User: The target is an ester cyclase from Micrococcales, possibly just one domain of it: MAESPSKGVVREFYARYPDLGAAVELFADGFVLHGPGGSVSTADDFQQTESVLIAAVPDARITVEEQIAEGEKVATRWSWRGTFQNSWMGLEPTGADIAFTAVVIDRVVDGRIEERWVEADVFGLMSKLGAIPPMQG

The starting binder is a nanobody, numbered sequentially rather than by an antibody scheme: QVQLVESGGGLVQSGDSLRLSCTASGRTDELDVMGWYRQAPGKRRELVADIARDGKALYADSVKGRFTISRDNTKDTVYLQMNSLKPEDTAVYYCNAFSSLGFKLYWGKGTQVTVSS

Predicted starting complex, target first:
């Protein structure tokens, strides 16, 4: 059985990351992202927000750990990693390894990502950046 | 949600001053950092200045000594005083705010600043 074409579209998105200009070309014109905390973002909001993080962590990489597809939807579990090298939101860089994980659901129509739902370990990310106290062990 | 509304942009001559303001509305009690980014055509959006609730400010090297950021927490408003403006300061200036509790960066729609020689 051939793998879902929708998986291919989403895999290509992550292959283009962190080249955000190229990656967002896979978004449909009416793209909507549903983020942590119930936020809603456009493609431009996503690109600008992500570019601020990448500027702080220039060696950012995403590894796709697994994908599951049903119909138009693709669930991707990934890990994100890099080094905190430049200031972010008033925080001084620490040189620390930053790593966090997410599960993202994409709805893919006609070769484009129409809608995205993100569930990410934002607490882990923020703790590693020094924006909140680290968890006690 | 938080909405950010900028004002104060315009066309000025080299050496002039402008003051930008940005007012946040909505769930603003959780905004840890407010600030300004700018974007010139064909360039990436870059930090200009930001300021925490306690008044601690950070500036890009290119604007130090010329720009001053300040914040009025009672009005949920951030200001950018831009002195000794240069043609290279020409850009769309975007208000930005960060909430650590919501894990969210908010962006305004931007205000154009154009500095002619």
């Amino acid at each position: 059985m051939a793998e879902s074409p929708s998986k291919g579209v989403v895999r290509e998105f992550y292959a283009r990351y962190p080249d955000l200009g190229a990656a967002v070309e896979l978004f449909a014109d009416g793209f909507v992202l549903h983020g942590p905390g119930g936020s809603v973002s456009t493609a431009d909001d996503f690109q600008q927000t992500e570019s601020v993080l990448i500027a702080a962590v220039p060696d950012a990489r995403i590894t796709v750990e697994e994908q599951i597809a049903e119909g138009e939807k693709v669930a991707t579990r990934w890990s994100w990693r890099g080094t905190f090298q430049n200031s972010w939101m008033g925080l001084e860089p620490t040189g620390a390894d930053i790593a966090f994980t997410a599960v993202v659901i994409d709805r893919v129509v006609d070769g484009r990502i129409e809608e995205r739902w993100v569930e990410a370990d934002v607490f882990g990310l923020m703790s590693k950046l020094g924006a909140i106290p680290p968890m006690q062990g | 949600q938080v909405q950010l509304v900028e004002s104060g942009g315009g066309l000025v001559q080299s050496g002039d001053s402008l003051r930008l303001s940005c007012t946040a509305s909505g769930r603003t009690d959780e905004l840890d950092v407010m600030g300004w980014y700018r974007q010139a055509p064909g360039k990436r959006r870059e930090l200009v200045a930001d300021i925490a609730r306690d008044g601690k400010a950070l500036y890009a090297d290119s604007v130090k000594g010329r720009f001053t950021i300040s914040r009025d927490n009672t009005k949920d408003t951030v200001y950018l005083q831009m002195n000794s403006l240069k043609p290279e300061d020409t850009a769309v200036y975007y208000c930005n705010a960060f909430s650590s509790l919501g894990f969210k960066l908010y962006w305004g729609k931007g205000t154009q600043v154009t500095v002619s020689s």

Where do they meet?

Reply: The target site includes a helix carrying Q48, T49 and V52, another carrying V122 and M126, a strand around S39, and a loop around W88 and M89. The nanobody covers it mainly with CDR3, helped by CDR1, CDR2 and the framework. All structures and binding effects here are computed rather than measured, and may be mistaken. Each design is compared with the template, the best binder so far.

User: Is F103W likely to strengthen binding?

Reply: No, it is probably neutral. In CDR3, F103 rests on target V122 and M126. The larger tryptophan also reaches target T49, L53, W88 and L125 and hydrogen-bonds to E50. However, the binder shifts and loses contacts with target S39, Q48 and V52, which may cancel the gain.

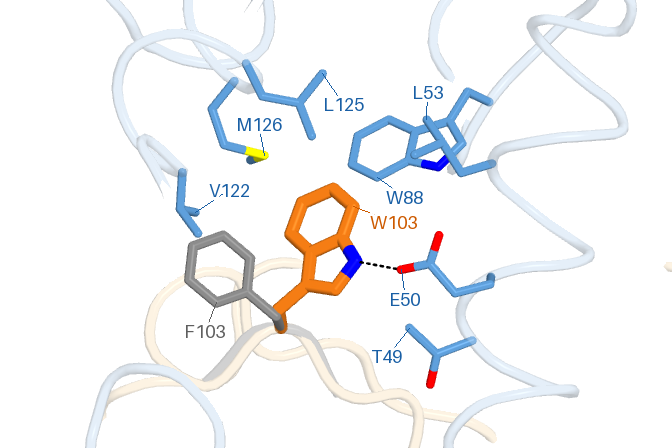
F103W with target E50, W88 and M126, the old binder overlaid on the new pose; old side chains are gray, new ones orange and target residues blue. In every panel, a dashed line is a polar contact in that particular model; the description keeps to bonds found in a majority of the models.

User: With N96W and F103Y, would the complex be more or less stable?

Reply: Much less stable, by prediction. Both lie in CDR3, where N96 only grazes target M89 and F103 meets hydrophobic side chains. Added bulk or a buried hydroxyl could be responsible, but no reliable pose emerges to show which.

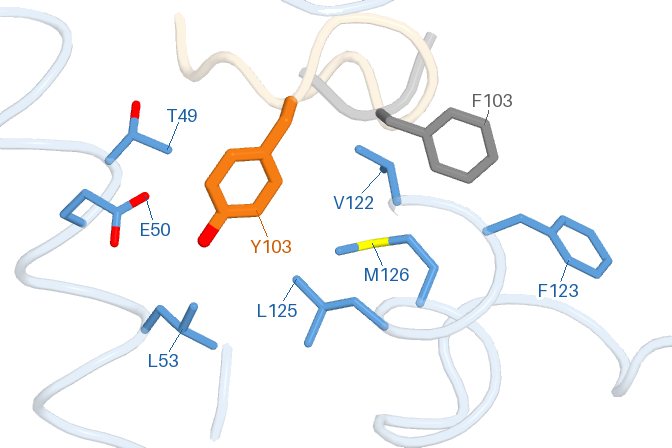
F103Y near target V122, F123 and M126.

User: Does L101Y weaken or strengthen the association?

Reply: It is predicted to do neither. L101 in CDR3 has no consistent target contact. Tyrosine reaches target G37, but a glycine offers little surface to bury.

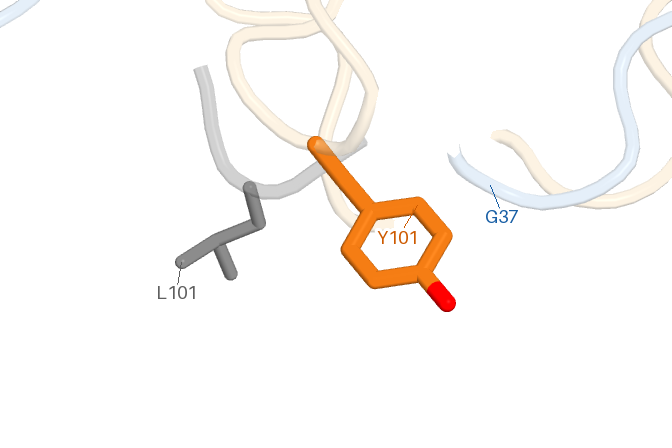
L101Y beside target G37.

User: Does the design with V33Y and F98I bind more tightly or more loosely?

Reply: Far more loosely, the model suggests. V33 in CDR1 touches target M89, while F98 in CDR3 lies against target W88, M89 and M126. Tyrosine may crowd that loop, and isoleucine lacks the flat ring, but without a trustworthy pose both explanations are guesses.

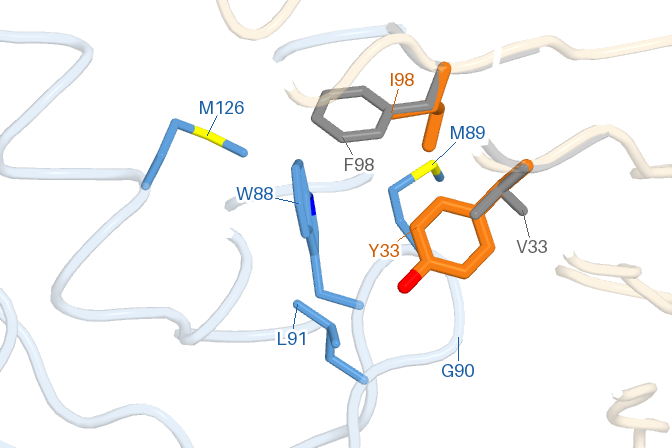
V33Y and F98I near target W88, M89 and M126, with the variant overlaid on the earlier pose.

User: Do D50T and F98R together lose or gain affinity?

Reply: They lose predicted affinity. In CDR2, threonine keeps D50's hydrogen bond to the target G90 backbone and adds packing on M89 and G90. R98 still meets target W88 and M89 but gives up M126. A charge in this hydrophobic patch is a plausible cost, though the mutations are not separated.

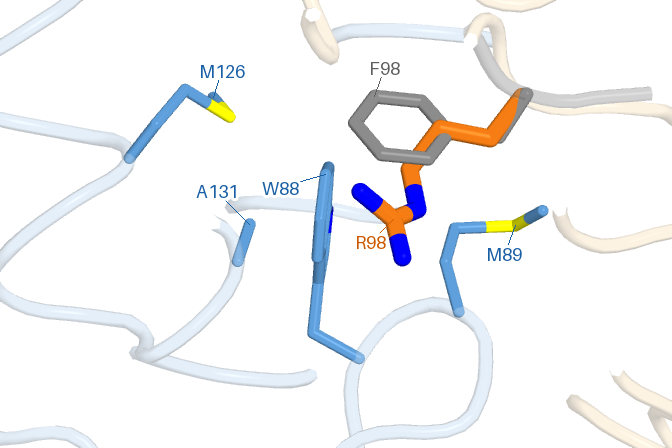
F98R with target W88, M89, M126 and A131.

User: Say whether F98M with F103Y hurts or helps.

Reply: The pair hurts predicted binding badly. It alters both CDR3 phenylalanines that meet target M126, making one flexible and the other more polar. The complex cannot be modelled with confidence, so neither can be singled out.

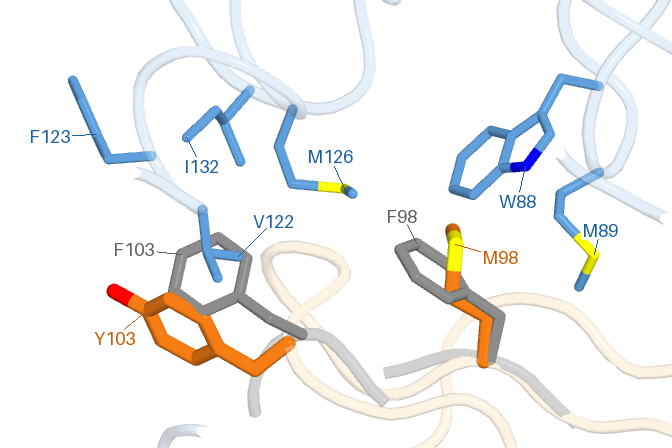
F98M and F103Y near target W88, M89, V122 and M126.

User: Is A52R with F103W likely to strengthen binding?

Reply: Yes, likely. A52 in CDR2 makes no lasting contact, whereas the long arginine lies along target L91 and hydrogen-bonds to the A131 backbone. W103 settles among target P36, W88, V122, L125 and M126 and bonds to E50. Since F103W alone is neutral, arginine appears to make the difference, perhaps with the tryptophan's help. This design becomes the template.

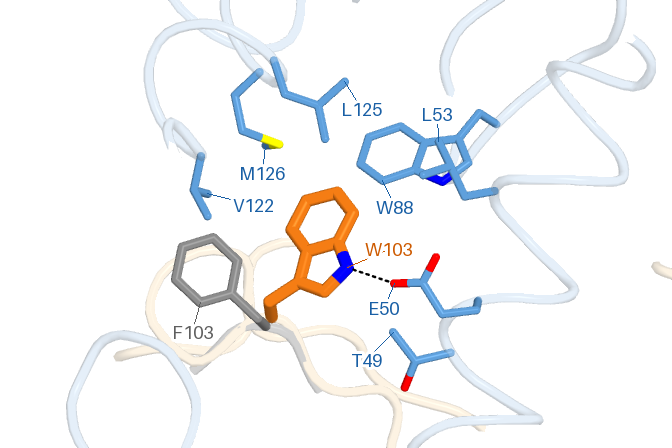
F103W with target E50, W88, L125 and M126, the old binder overlaid on the new pose.

User: If F98Y went in, would the complex be more or less stable?

Reply: Less stable, according to the prediction. The ring still meets target W88 and M89, but CDR2 loses packing on target M89, L91 and E92, while contacts with S39, Q48 and V52 return. The extra hydroxyl may fit poorly in these hydrophobic surroundings and nudge CDR2 off the loop.

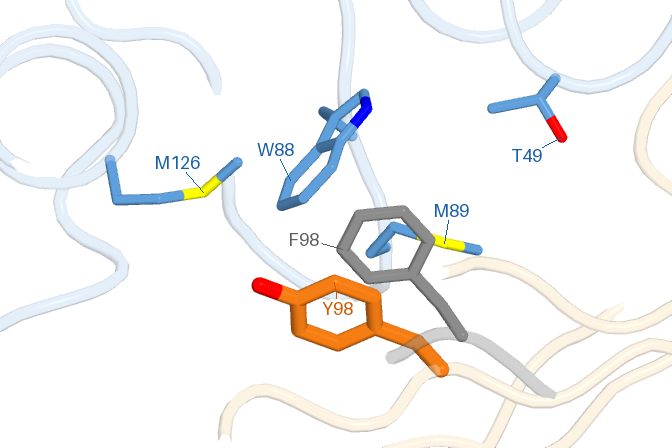
F98Y with target T49, W88, M89 and M126.

User: Does G102F weaken or strengthen the association?

Reply: Neither, as modelled. This CDR3 position keeps its backbone hydrogen bond to target S39. The new ring touches target G37 and S39, while binder W107 loses packing on target Q48. There seems to be room for a side chain, but little reward for a hydrophobic one.

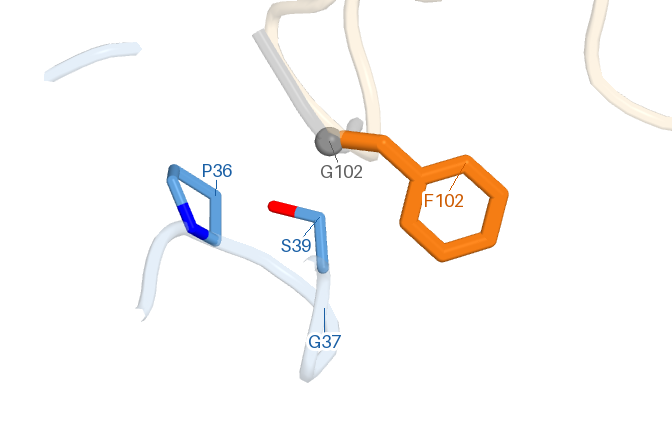
G102F beside target P36, G37 and S39.

User: With R52W and W103T, is binding tighter or looser?

Reply: It is expected to be much looser. W52 keeps contact with target L91 but loses the bond to the A131 backbone. The small T103 touches only target V122, giving up the rest of the hydrophobic pocket and the E50 bond. Either loss could contribute.

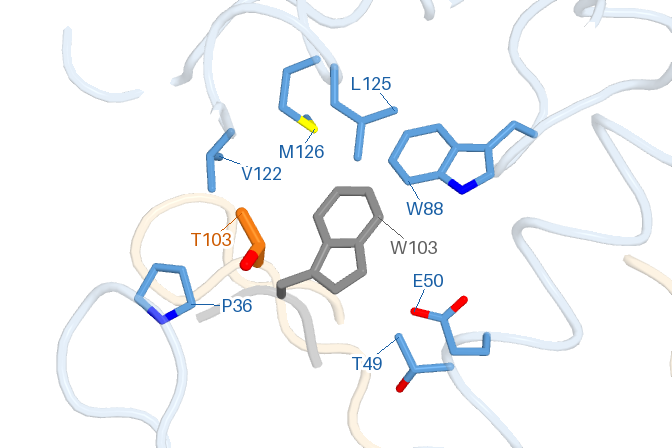
W103T with target E50, W88, V122 and M126.

User: Does S100E lose or gain affinity?

Reply: It gains predicted affinity and joins the template. Serine and glutamate at this CDR3 position both touch target M126, and binder W103 now also reaches target L53. The longer side chain may help seat CDR3, but no salt bridge appears, and the contacts only partly explain the gain.

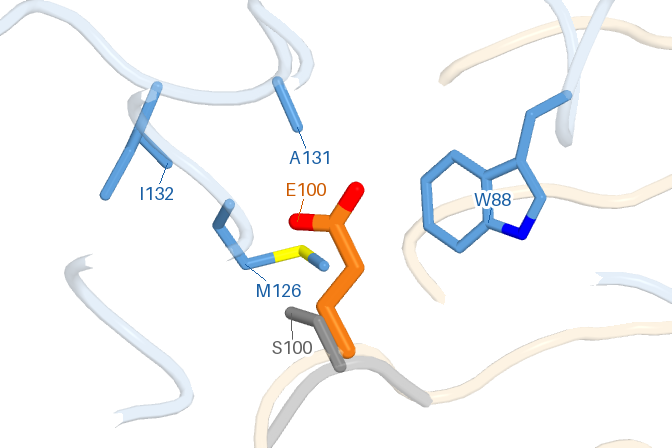
S100E near target W88, M126, A131 and I132.

User: Does L58I hurt or help?

Reply: Neither, in the prediction. L58 in CDR2 lies on target G90 and E92, and isoleucine adds L91. Meanwhile binder D50 loses its hydrogen bond to target G90, so this looks like an even trade.

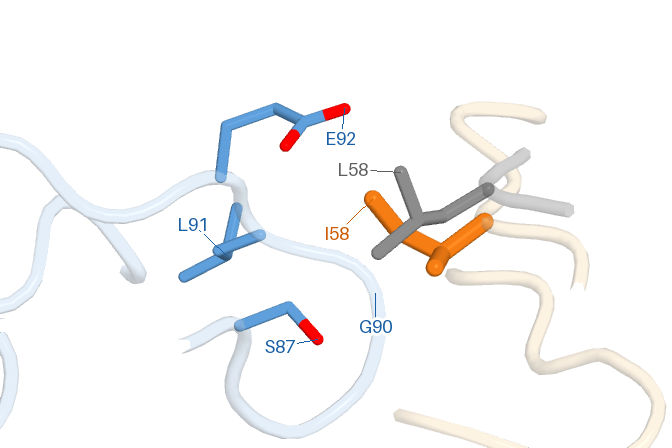
L58I beside target G90, L91 and E92.

User: Are L101E and L105V together likely to strengthen binding?

Reply: No, they probably weaken it greatly. L105 in CDR3 packs against target T49, V52 and M89, with a backbone hydrogen bond to T49. The shorter valine loses V52 and that bond. Position 101 remains marginal, skimming target M126 instead of P36 and G37. The binder shifts and CDR2 loses loop contacts. Valine is the more obvious suspect, though the new charge could matter.

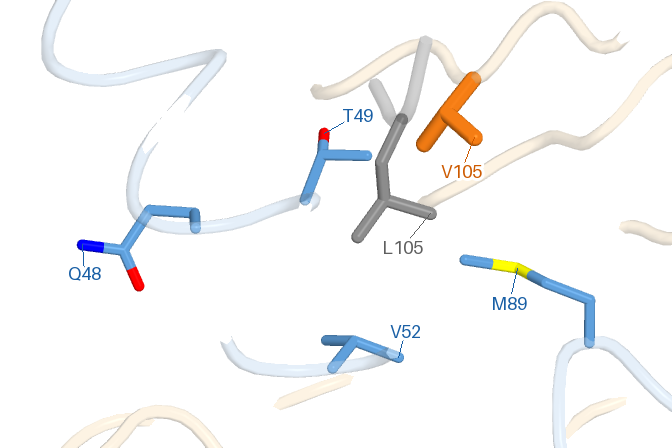
L105V with target Q48, T49, V52 and M89.

User: With L101I and K104L, would the complex be more or less stable?

Reply: About equally stable, by prediction. Position 101 still just brushes the target. K104 in CDR3 forms a salt bridge with target D45 and a hydrogen bond to the V40 backbone, which leucine trades for packing on S41 and D45. Those polar bonds seem replaceable, perhaps because water competes for them.

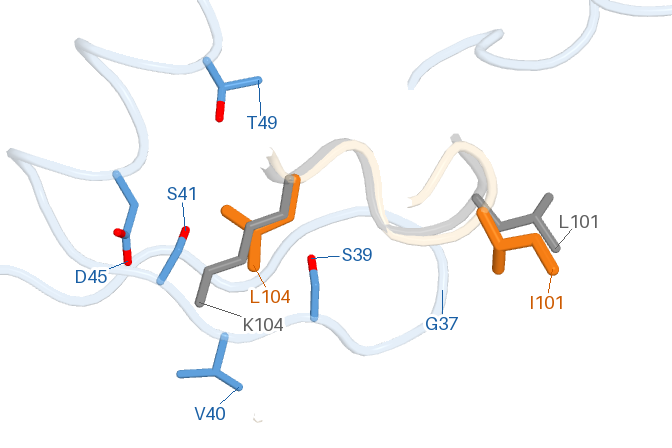
L101I and K104L near target G37, V40, S41 and D45.

User: Do V33T and G102E weaken or strengthen the association?

Reply: They are predicted to strengthen it, and both enter the template. Threonine is about valine's size and keeps the packing on target M89, while adding a hydrogen bond to its backbone. E102 retains the backbone bond to target S39 and also rests against that residue. Neither is tried alone, so the credit stays with the pair.

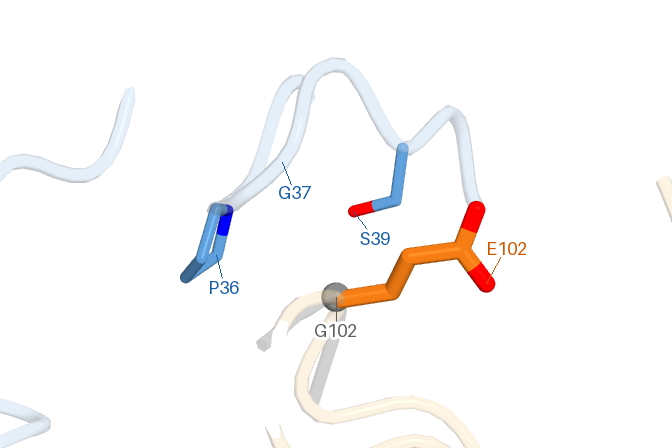
G102E beside target P36, G37 and S39.

User: Does the design with L58M and L105W bind more tightly or more loosely?

Reply: More loosely, as computed. M58 leaves target G90 and L91 for S87 and P93, keeping E92. W105 meets target V52 and M89 but loses its packing and backbone bond with T49. The pose moves, and binder D50 and R52 lose loop contacts. Tryptophan may be too bulky here, though methionine could share the blame.

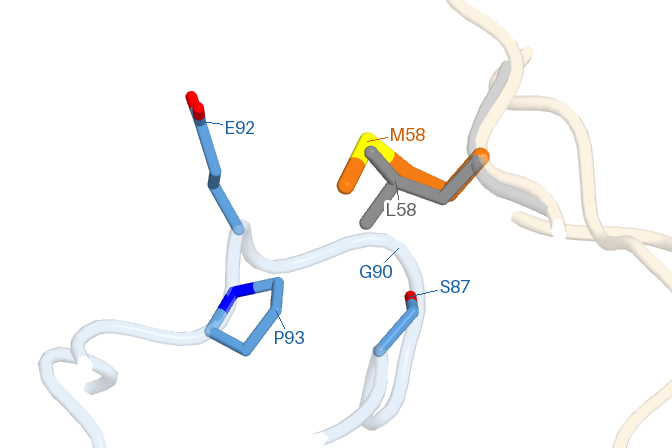
L58M near target S87, G90, E92 and P93, with the old binder overlaid on the new pose.

User: Do R52W and K56L lose or gain affinity?

Reply: They lose a great deal of predicted affinity. R52 hydrogen-bonds to the backbone of target M89 and A131. Tryptophan packs against target W88, L91 and A131 but makes neither bond, and binder T33 and D50 also lose their bonds to the loop. K56 in CDR2 hardly meets the target, and leucine makes no stable contact. That points toward the lost arginine, without isolating it.

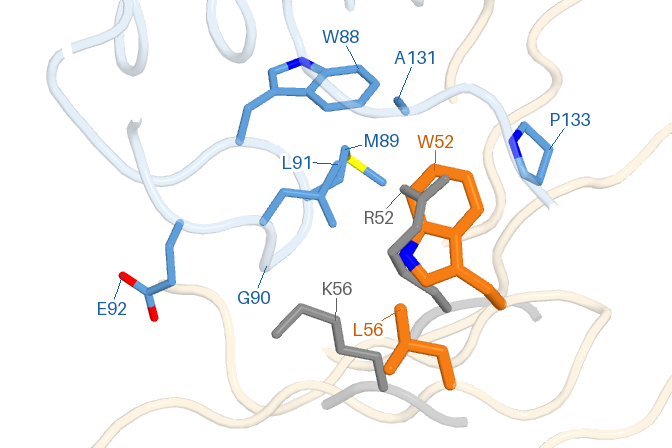
R52W and K56L near target W88, M89, L91 and A131.

User: Say whether D54N with L101Y hurts or helps.

Reply: Probably neither. Position 54 in CDR2 stays clear of the target with or without its charge. Y101 packs on target G37 in place of L101's backbone hydrogen bond to it, apparently an even exchange.

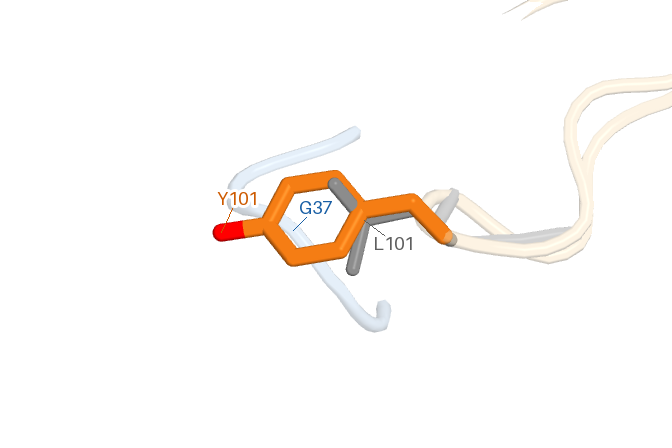
L101Y next to target G37.

User: Which design is best overall?

Reply: The one carrying V33T, A52R, S100E, G102E and F103W. It is predicted to bind far better than the starting nanobody, with a confidently modelled interface: QVQLVESGGGLVQSGDSLRLSCTASGRTDELDTMGWYRQAPGKRRELVADIRRDGKALYADSVKGRFTISRDNTKDTVYLQMNSLKPEDTAVYYCNAFSELEWKLYWGKGTQVTVSS

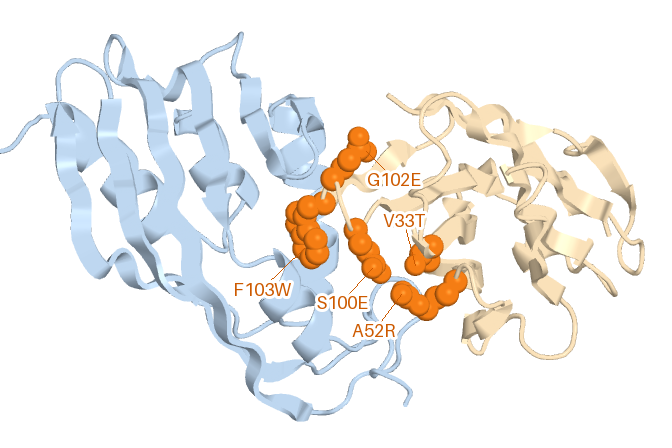
The final complex, with the target pale blue, the binder pale orange and the side chains that differ from the start as orange spheres.

User: What does this target want from a binder?

Reply: The predictions favor hydrophobic CDR3 side chains that fit closely: F98 on target W88 and M89, a large aromatic such as W103 among target L53, W88, L125 and M126, and the medium-sized L105 between target T49 and M89.

Around these, they favor hydrogen bonds to the target's backbone, from binder T33 to M89, D50 to G90, and R52 to M89 and A131. Glutamate at binder position 100 helps, and at 102 it belongs to a favorable pair with T33. Binder positions 54, 101 and 104 look more tolerant, and 58 accepts leucine or isoleucine.

The changes to avoid are replacing F98, where even tyrosine does worse, and, on evidence from paired mutations only, putting tryptophan at 52, threonine or tyrosine at 103, or valine or tryptophan at 105. Extra packing tends not to pay in these models when it loosens the binder's hold on the target loop around M89.